A phenylalanine on a helix, in a neighbourhood rich in lysine and arginine, marks the site considered here. The target is a bacterial DUF3173 domain-containing protein, and the binder is an antibody Fv. Nothing is measured in a laboratory: structures and outcomes alike are computed predictions.

Target sequence: MITVTKKDLIALGYGTSFAADIIREAKKLMISKGHTYYQSRKLDRVPREAVEELLGIRFQDGQAECTSCTPM

Starting binder: VH: QVQLQESGPGLVKPSETLSLTCSISGVSISDQYLSWIRQSPGKGLEWIGYIDDDGDTDYNPSLKSRLTISVDTSKNQFSLKITSVTAADTAVYYCASTDGGDVDESEYWGQGTPVTVSS VL: EIVLTQSPATLSVSPGGRASLSCRASQSVLIFLSWYQQKPGQAPRLVIYGASRRATDISPRFSGSRSGTDFNLTISRMQSGDFAVYFCQQRFGEGSTFGQGTKLEIK

The predicted pose of the binder on its target:
Amino acid sequence: MITVTKKDLIALGYGTSFAADIIREAKKLMISKGHTYYQSRKLDRVPREAVEELLGIRFQDGQAECTSCTPM
Amino acid sequence: QVQLQESGPGLVKPSETLSLTCSISGVSISDQYLSWIRQSPGKGLEWIGYIDDDGDTDYNPSLKSRLTISVDTSKNQFSLKITSVTAADTAVYYCASTDGGDVDESEYWGQGTPVTVSS
Amino acid sequence: EIVLTQSPATLSVSPGGRASLSCRASQSVLIFLSWYQQKPGQAPRLVIYGASRRATDISPRFSGSRSGTDFNLTISRMQSGDFAVYFCQQRFGEGSTFGQGTKLEIK
């Protein structure tokens, strides 16, 4: 399963604050879909697809690679 | 109970360095995302910068060349330095802390400390 | 830079009434918009994050909503403690900015 962490997002050029917000909101998105596993405070990663849906983008094949992501 | 307190000189001379410390109690700083914000009548609320639990920083682009934010986990403190200050840096300075990676957002602020830049 | 424009500058509401405060972003910030309450002599207090999620210990009388780049904070059944200045903040991309504030005052 392809997952994304805060550190993966920072490595792609997202700011630290924004990367943290993305992970939190992606967890909330997964919870809203019935995946209560994502309620865990210790879970540091989310599905790539949740991040893609949240941001309206697509990552390329492979871990957290993004053809249309740019640091803002 | 989480509490933050800003400390540092309230008066700084122009061209010198503004230096503030935020002391945190009630949680470990290593579990927190940390911010500095300032407020003035002319500019309102202005985000200064951010530091995470790994020491990675985000700085306001307009201030970046003059900023340093750092963390001291052994003292449960983080700090702000702004070099070459002018009257435009006169403001009330706040530190703030947010739980890292938490799905429920809790955000804690210090009470603020006024800093005046004046000859 | 993303500019947040709040309106109105001042809003007068009777106790028990309903307030609606607007924040418009100059470009898309998706859902990465927060609302803060600030009373005189105090630090700002987080009320809403993620456009619509209430912060810890915030009354359900507060709700946030988003339509594109337009965001609203709604406060129902206004109580004396709700009269304050309200700021929006965006945390999208690199950096962060605040709106200029809306003063919510007793009518």

Numbering runs sequentially along each chain. Binder residues are marked HC (heavy chain) or LC (light chain), and unmarked residues belong to the target. Each step is compared with the parent sequence, the best design up to that point.

The first step changes E to F at LC position 94, in CDR-L3. Carrying this change, the binder is predicted to bind better. The glutamate has no stable contact, and the phenylalanine only grazes G15, but neighbouring LC G93 gains a backbone-to-backbone hydrogen bond with G15. The benefit may therefore come from how the loop settles, and it survives the loss of the salt bridge between HC D102 and R41. The change is kept.

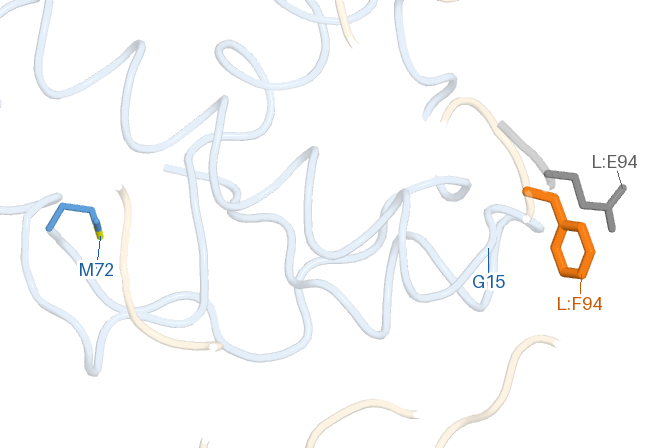
E to F at LC position 94 near G15 and M72, with the old side chain gray, the new one orange and target residues blue. In every panel, a dashed line is a polar contact in that particular model; only those that persist from model to model count as bonds in the text.

Changing D to H at HC position 52 (CDR-H2) and G to E at HC position 101 (CDR-H3) is computed to impair binding. The aspartate forms a salt bridge with K6, which the largely neutral histidine only brushes, and HC D53 loses its bridge to K6 too. Either residue at HC position 101 lies at the fringe of K27 and R41. Lost charge pairing is a plausible cause, though the changes are not tested separately. Neither is kept.

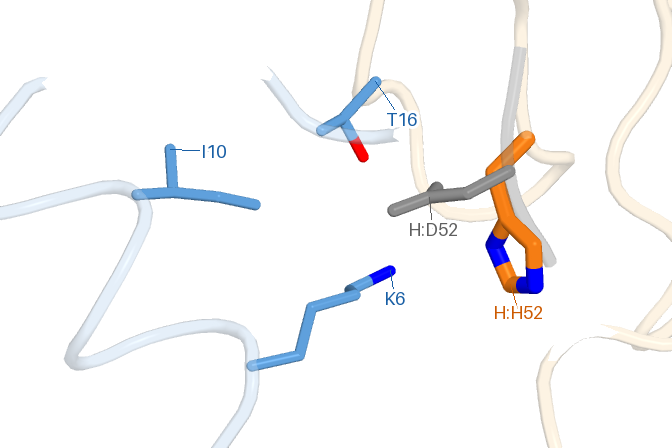
D to H at HC position 52, with K6, I10 and T16.

Incorporating Y to E at HC position 33, in CDR-H1, is expected to leave affinity about the same. The ring's contact with A20 gives way to a salt bridge with K6, while HC D53 loses its own. The lysine seems merely to exchange partners, and the tyrosine stays.

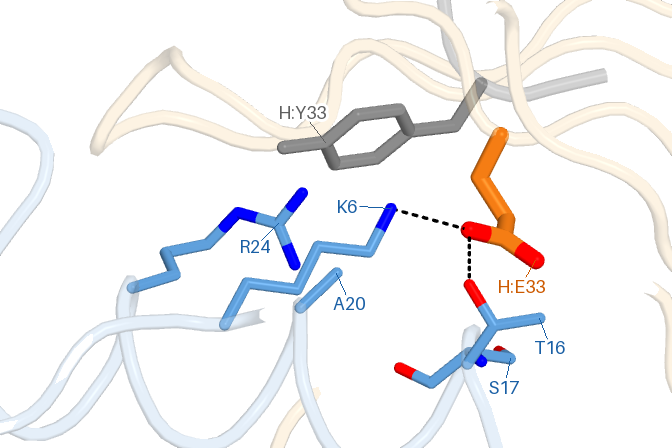
Y to E at HC position 33, with K6, T16, S17, A20 and R24.

With Y to G at HC position 50 (CDR-H2) and D to T at HC position 104 (CDR-H3), the binder is predicted to be weaker than the parent sequence. The tyrosine rests against S17 and the aspartate pairs with K28, whereas neither replacement holds a contact. HC Y33 shifts from A20 toward T16 and S17, and two CDR-H3 backbone hydrogen bonds to R24 disappear. Either change could be responsible, and both are dropped.

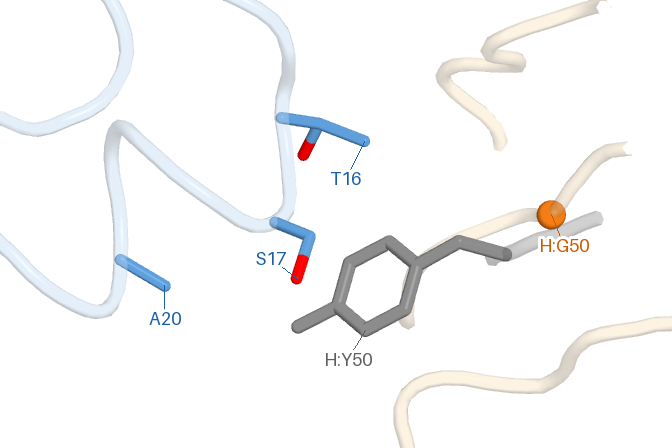
Y to G at HC position 50, with T16, S17 and A20.

Changing F to Y at LC position 92, in CDR-L3, makes little difference to predicted binding. Both rings lie against F18, so the added hydroxyl appears to be tolerated without contributing. The phenylalanine is retained.

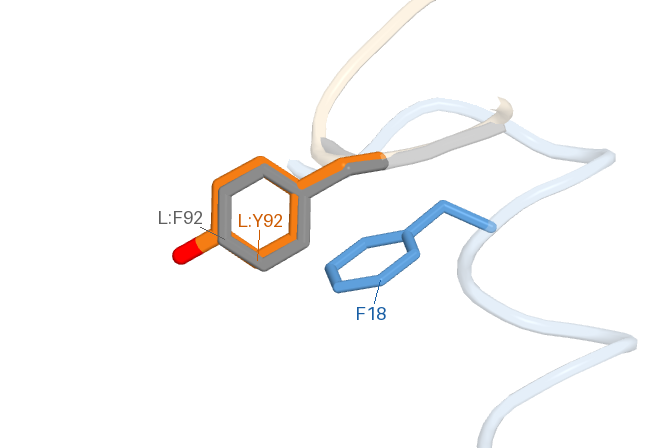
F to Y at LC position 92, beside F18.

Incorporating I to L at LC position 31 (CDR-L1) and G to S at LC position 93 (CDR-L3) is expected to reduce affinity. The leucine keeps the contact with E25 and adds L54. The serine, however, just skims F18 and lacks the glycine's backbone bond to G15. Glycine can adopt backbone angles that other residues resist, which may matter here, although the pairing leaves the cause open. Both changes are discarded.

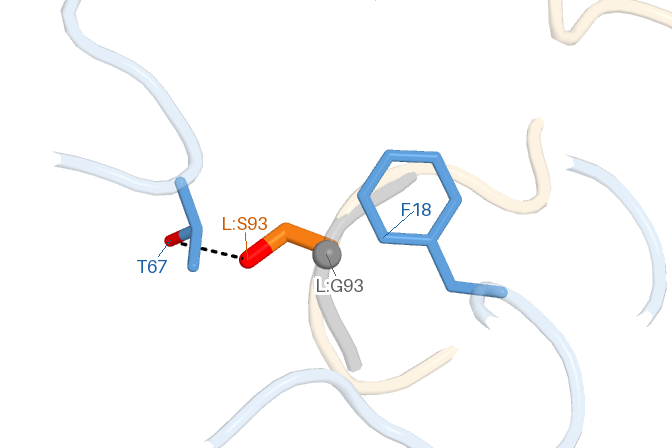
G to S at LC position 93, with F18 and T67.

Carrying L to Y at LC position 30 (CDR-L1) and R to K at LC position 53 (CDR-L2), the binder is modelled as much weaker. The tyrosine preserves the contact with L55 and adds a hydrogen bond to its backbone. The lysine still pairs with E25 but no longer lies against K28, although their like charges remain close. HC D104 loses its bridge to K28, and HC D53 its bridge to K6. These shifts do not clearly explain so large a drop, and the pair is rejected.

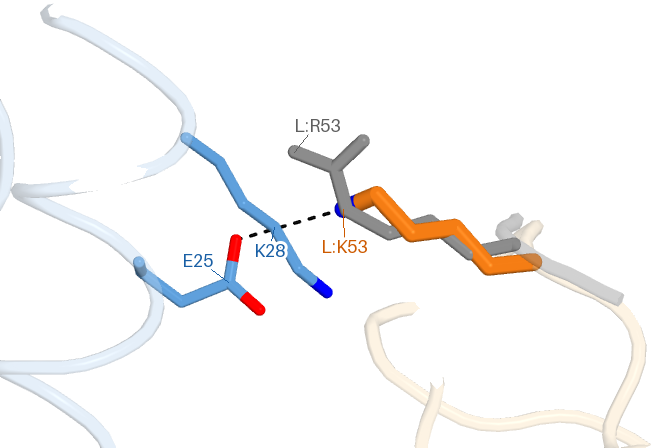
R to K at LC position 53, with E25 and K28.

Changing F to S at LC position 32, in CDR-L1, is predicted to impair binding severely. The phenylalanine spans F18, D21, L54 and L55, while the small, polar serine reaches only F18. The HC D104 bridge to K28 and the LC G93 bond to G15 also vanish. The ring evidently covers a largely hydrophobic patch and may steady the wider interface. It stays.

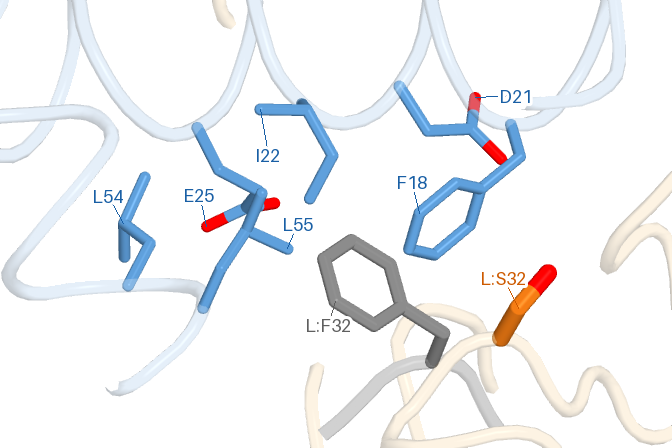
F to S at LC position 32, with F18, D21, I22, E25, L54 and L55.

Incorporating V to I at HC position 103, in CDR-H3, is predicted not to alter affinity appreciably. Both residues touch K27 and make a backbone hydrogen bond to K28. The isoleucine also leans on K28, I31 and Q39, but a broader contact need not be a better one. The valine remains.

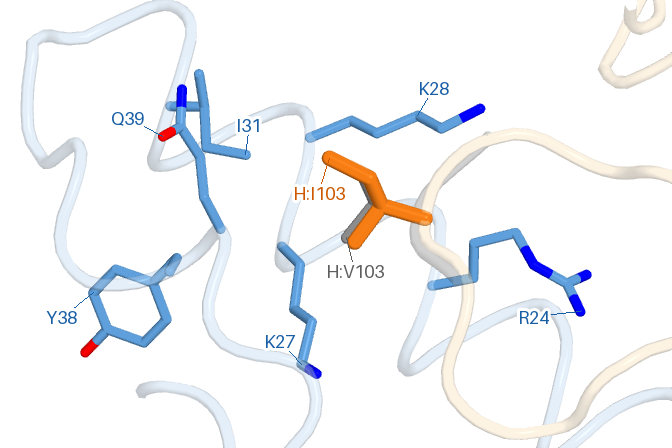
V to I at HC position 103, with R24, K27, K28, I31, Y38 and Q39.

With Q to A at HC position 32, in CDR-H1, the binder is predicted to improve on the parent sequence. Neither residue makes a lasting contact, so the effect is presumably indirect. Next door, HC Y33 gains contact with S17 and a hydrogen bond to D21. HC D102 recovers its bridge to R41, while HC D53 gives up K6. The smaller side chain may let the loops seat differently, and it is carried forward.

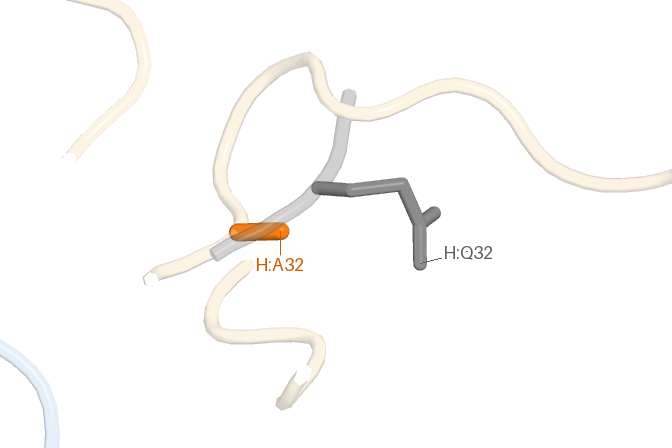
Q to A at HC position 32, with no target residue near enough to draw.

Changing E to D at HC position 105, in CDR-H3, weakens the modelled binding. The glutamate lies along R24 and forms a salt bridge with it, despite the nearby negative charge of D21. Aspartate, one carbon shorter, scarcely reaches R24, and the bonds from HC Y33 to D21 and HC D104 to K28 are lost. Since the charge is unchanged, reach seems to matter. The glutamate stays.

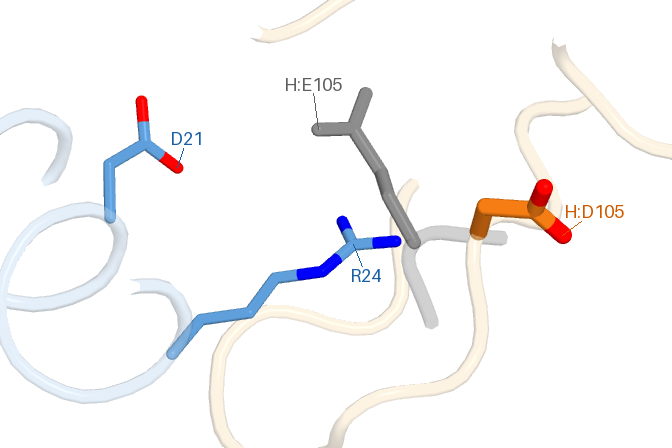
E to D at HC position 105, with D21 and R24.

Incorporating Y to E at HC position 50 together with E to D at HC position 105 is expected to reduce affinity sharply. HC E50 touches T16 and hydrogen-bonds to both the side chain and backbone of S17, where the tyrosine simply rests. HC D105 holds no contact with R24, and HC Y33 again loses D21. The aspartate is already unfavourable alone, so this result says little about HC E50 by itself. Neither is adopted.

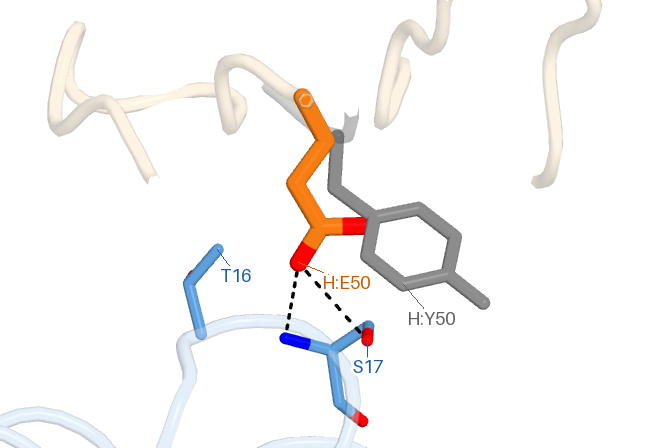
Y to E at HC position 50, with T16 and S17.

Carrying D to H at HC position 102, in CDR-H3, the binder is predicted to lose strength. The salt bridge with R41 gives way to glancing contacts with R24 and R41. HC Y33 also loses its bond to D21, and HC E105 its close fit against R24. An acid seems better suited between these arginines, though the first step shows that the bridge alone is not decisive. The aspartate is retained.

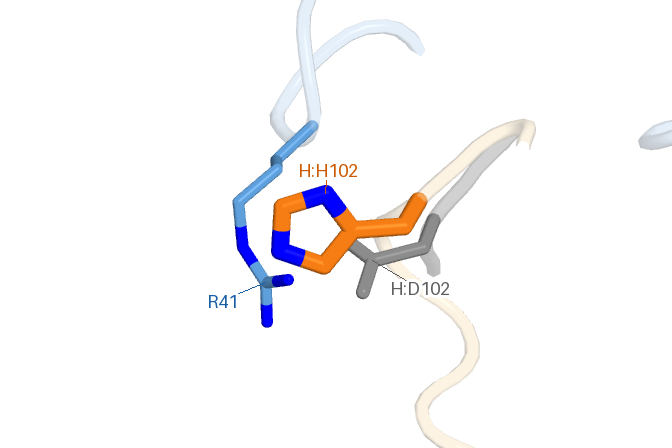
D to H at HC position 102, beside R41.

Changing Y to E at HC position 50 and T to V at HC position 98 (CDR-H3) is predicted to improve binding. HC E50 again touches T16 and hydrogen-bonds to the side chain and backbone of S17. These residues lie near the start of a helix, where free backbone NH groups welcome a carboxylate. HC V98 brushes R24, where the threonine has no steady partner, and HC E105 loses its salt bridge while still lying against R24. The credit cannot be divided, and both changes enter the parent sequence.

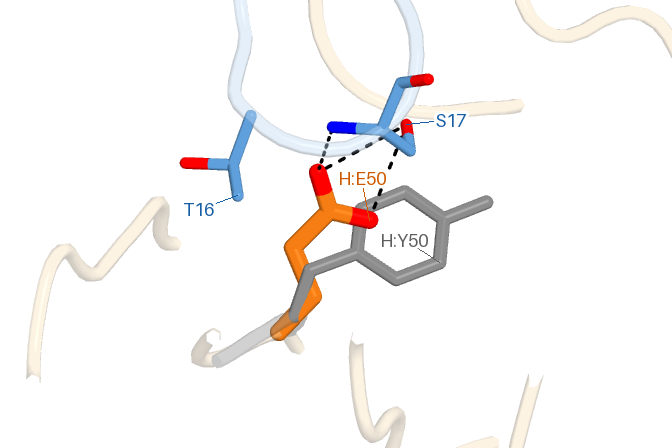
Y to E at HC position 50, shown against T16 and S17.

Incorporating Y to F at HC position 33 and S to H at LC position 96 (CDR-L3) is predicted to lower affinity greatly. Without the hydroxyl, the ring cannot hydrogen-bond to D21, and it moves from S17 toward K6 while keeping A20. The histidine edges up to S17, which the serine does not steadily contact. Either the lost bond or the added bulk may be at fault; the earlier tolerance of glutamate at HC position 33 comes from a parent lacking that bond. Both are dropped.

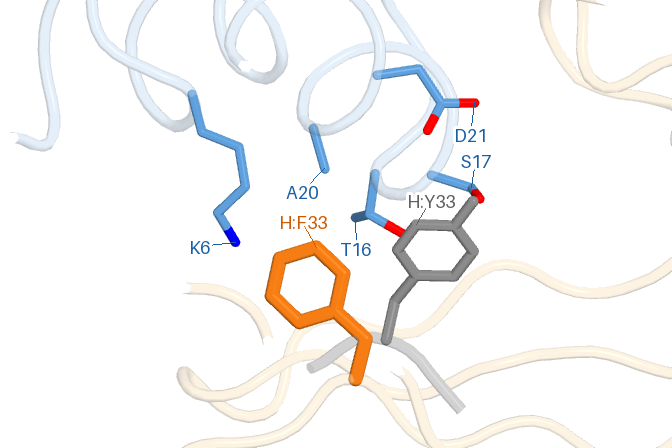
Y to F at HC position 33, with K6, T16, S17, A20 and D21.

With G to R at HC position 101 and L to S at LC position 30, the binder is expected to be far weaker. Unlike the glycine, the arginine presses against R41, bringing positive charges together, and HC D102 loses its bridge there. The serine gives up the leucine's contact with L55 and merely grazes L54, while LC R91 loses its bridge to D21. Repulsion and lost hydrophobic contact could both contribute. Neither change is kept.

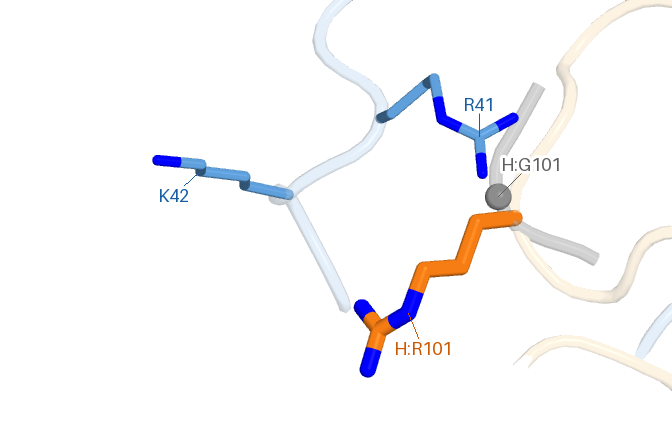
G to R at HC position 101, with R41 and K42.

Changing E to R at HC position 50 is computed to impair binding. The arginine keeps a hydrogen bond to the S17 backbone and gains a salt bridge with D21. However, it loses the T16 contact and the bond to the S17 side chain, and it sits near the like charge of R24. HC Y33 also loses its bond to D21. The new bridge apparently fails to repay these costs, and the glutamate stays.

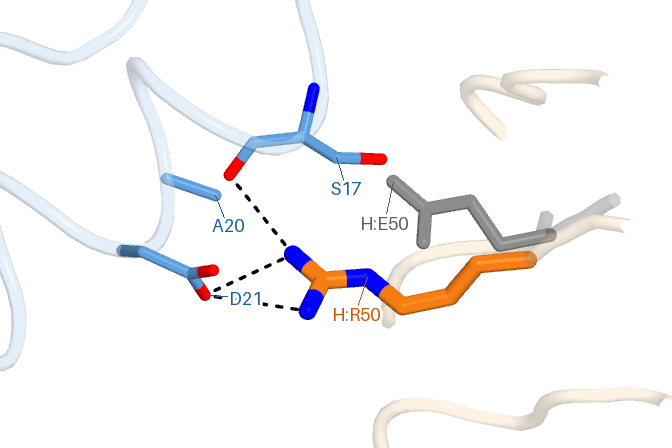
E to R at HC position 50, with S17, A20 and D21, the old binder superposed on the new pose.

The best design combines E to F at LC position 94 with Q to A at HC position 32, Y to E at HC position 50 and T to V at HC position 98. It is predicted to bind far better than the starting binder, with a confidently modelled interface.

Final binder: VH: QVQLQESGPGLVKPSETLSLTCSISGVSISDAYLSWIRQSPGKGLEWIGEIDDDGDTDYNPSLKSRLTISVDTSKNQFSLKITSVTAADTAVYYCASVDGGDVDESEYWGQGTPVTVSS VL: EIVLTQSPATLSVSPGGRASLSCRASQSVLIFLSWYQQKPGQAPRLVIYGASRRATDISPRFSGSRSGTDFNLTISRMQSGDFAVYFCQQRFGFGSTFGQGTKLEIK

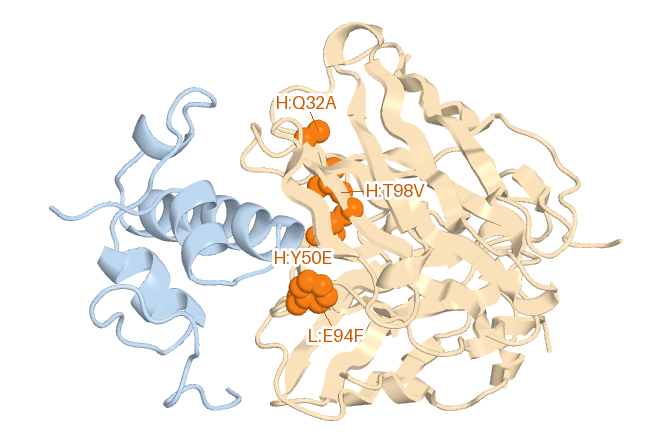
The final complex, with the target pale blue, the binder pale orange and the changed side chains as orange spheres.

For this target, the predictions favour a hydrophobic light-chain contact alongside an acidic heavy-chain surface. The patch of F18, L54 and L55 calls for a large ring at LC position 32, supported by LC L30 and by phenylalanine or tyrosine at LC position 92. The basic K6, K7, R41 and K28 are met by HC D52, D54, D102 and D104 respectively, and R24 prefers the longer glutamate at HC position 105. The acidic D21 and E25 pair with LC R91 and LC R53. Around G15 to D21, the favoured arrangement is a hydrogen-bond network involving LC G93, HC E50, HC D58 and the hydroxyl of HC Y33. Phenylalanine at LC position 94 and alanine at HC position 32 appear to help indirectly.

The predictions argue against shrinking LC F32, shortening HC E105, putting histidine in place of HC D102 or placing arginine at HC position 50. Less certainly, since the evidence comes from paired changes, they discourage removing the other acids and replacing the glycines at HC position 101 and LC position 93. An added contact is no advantage when it displaces one that already suits the target.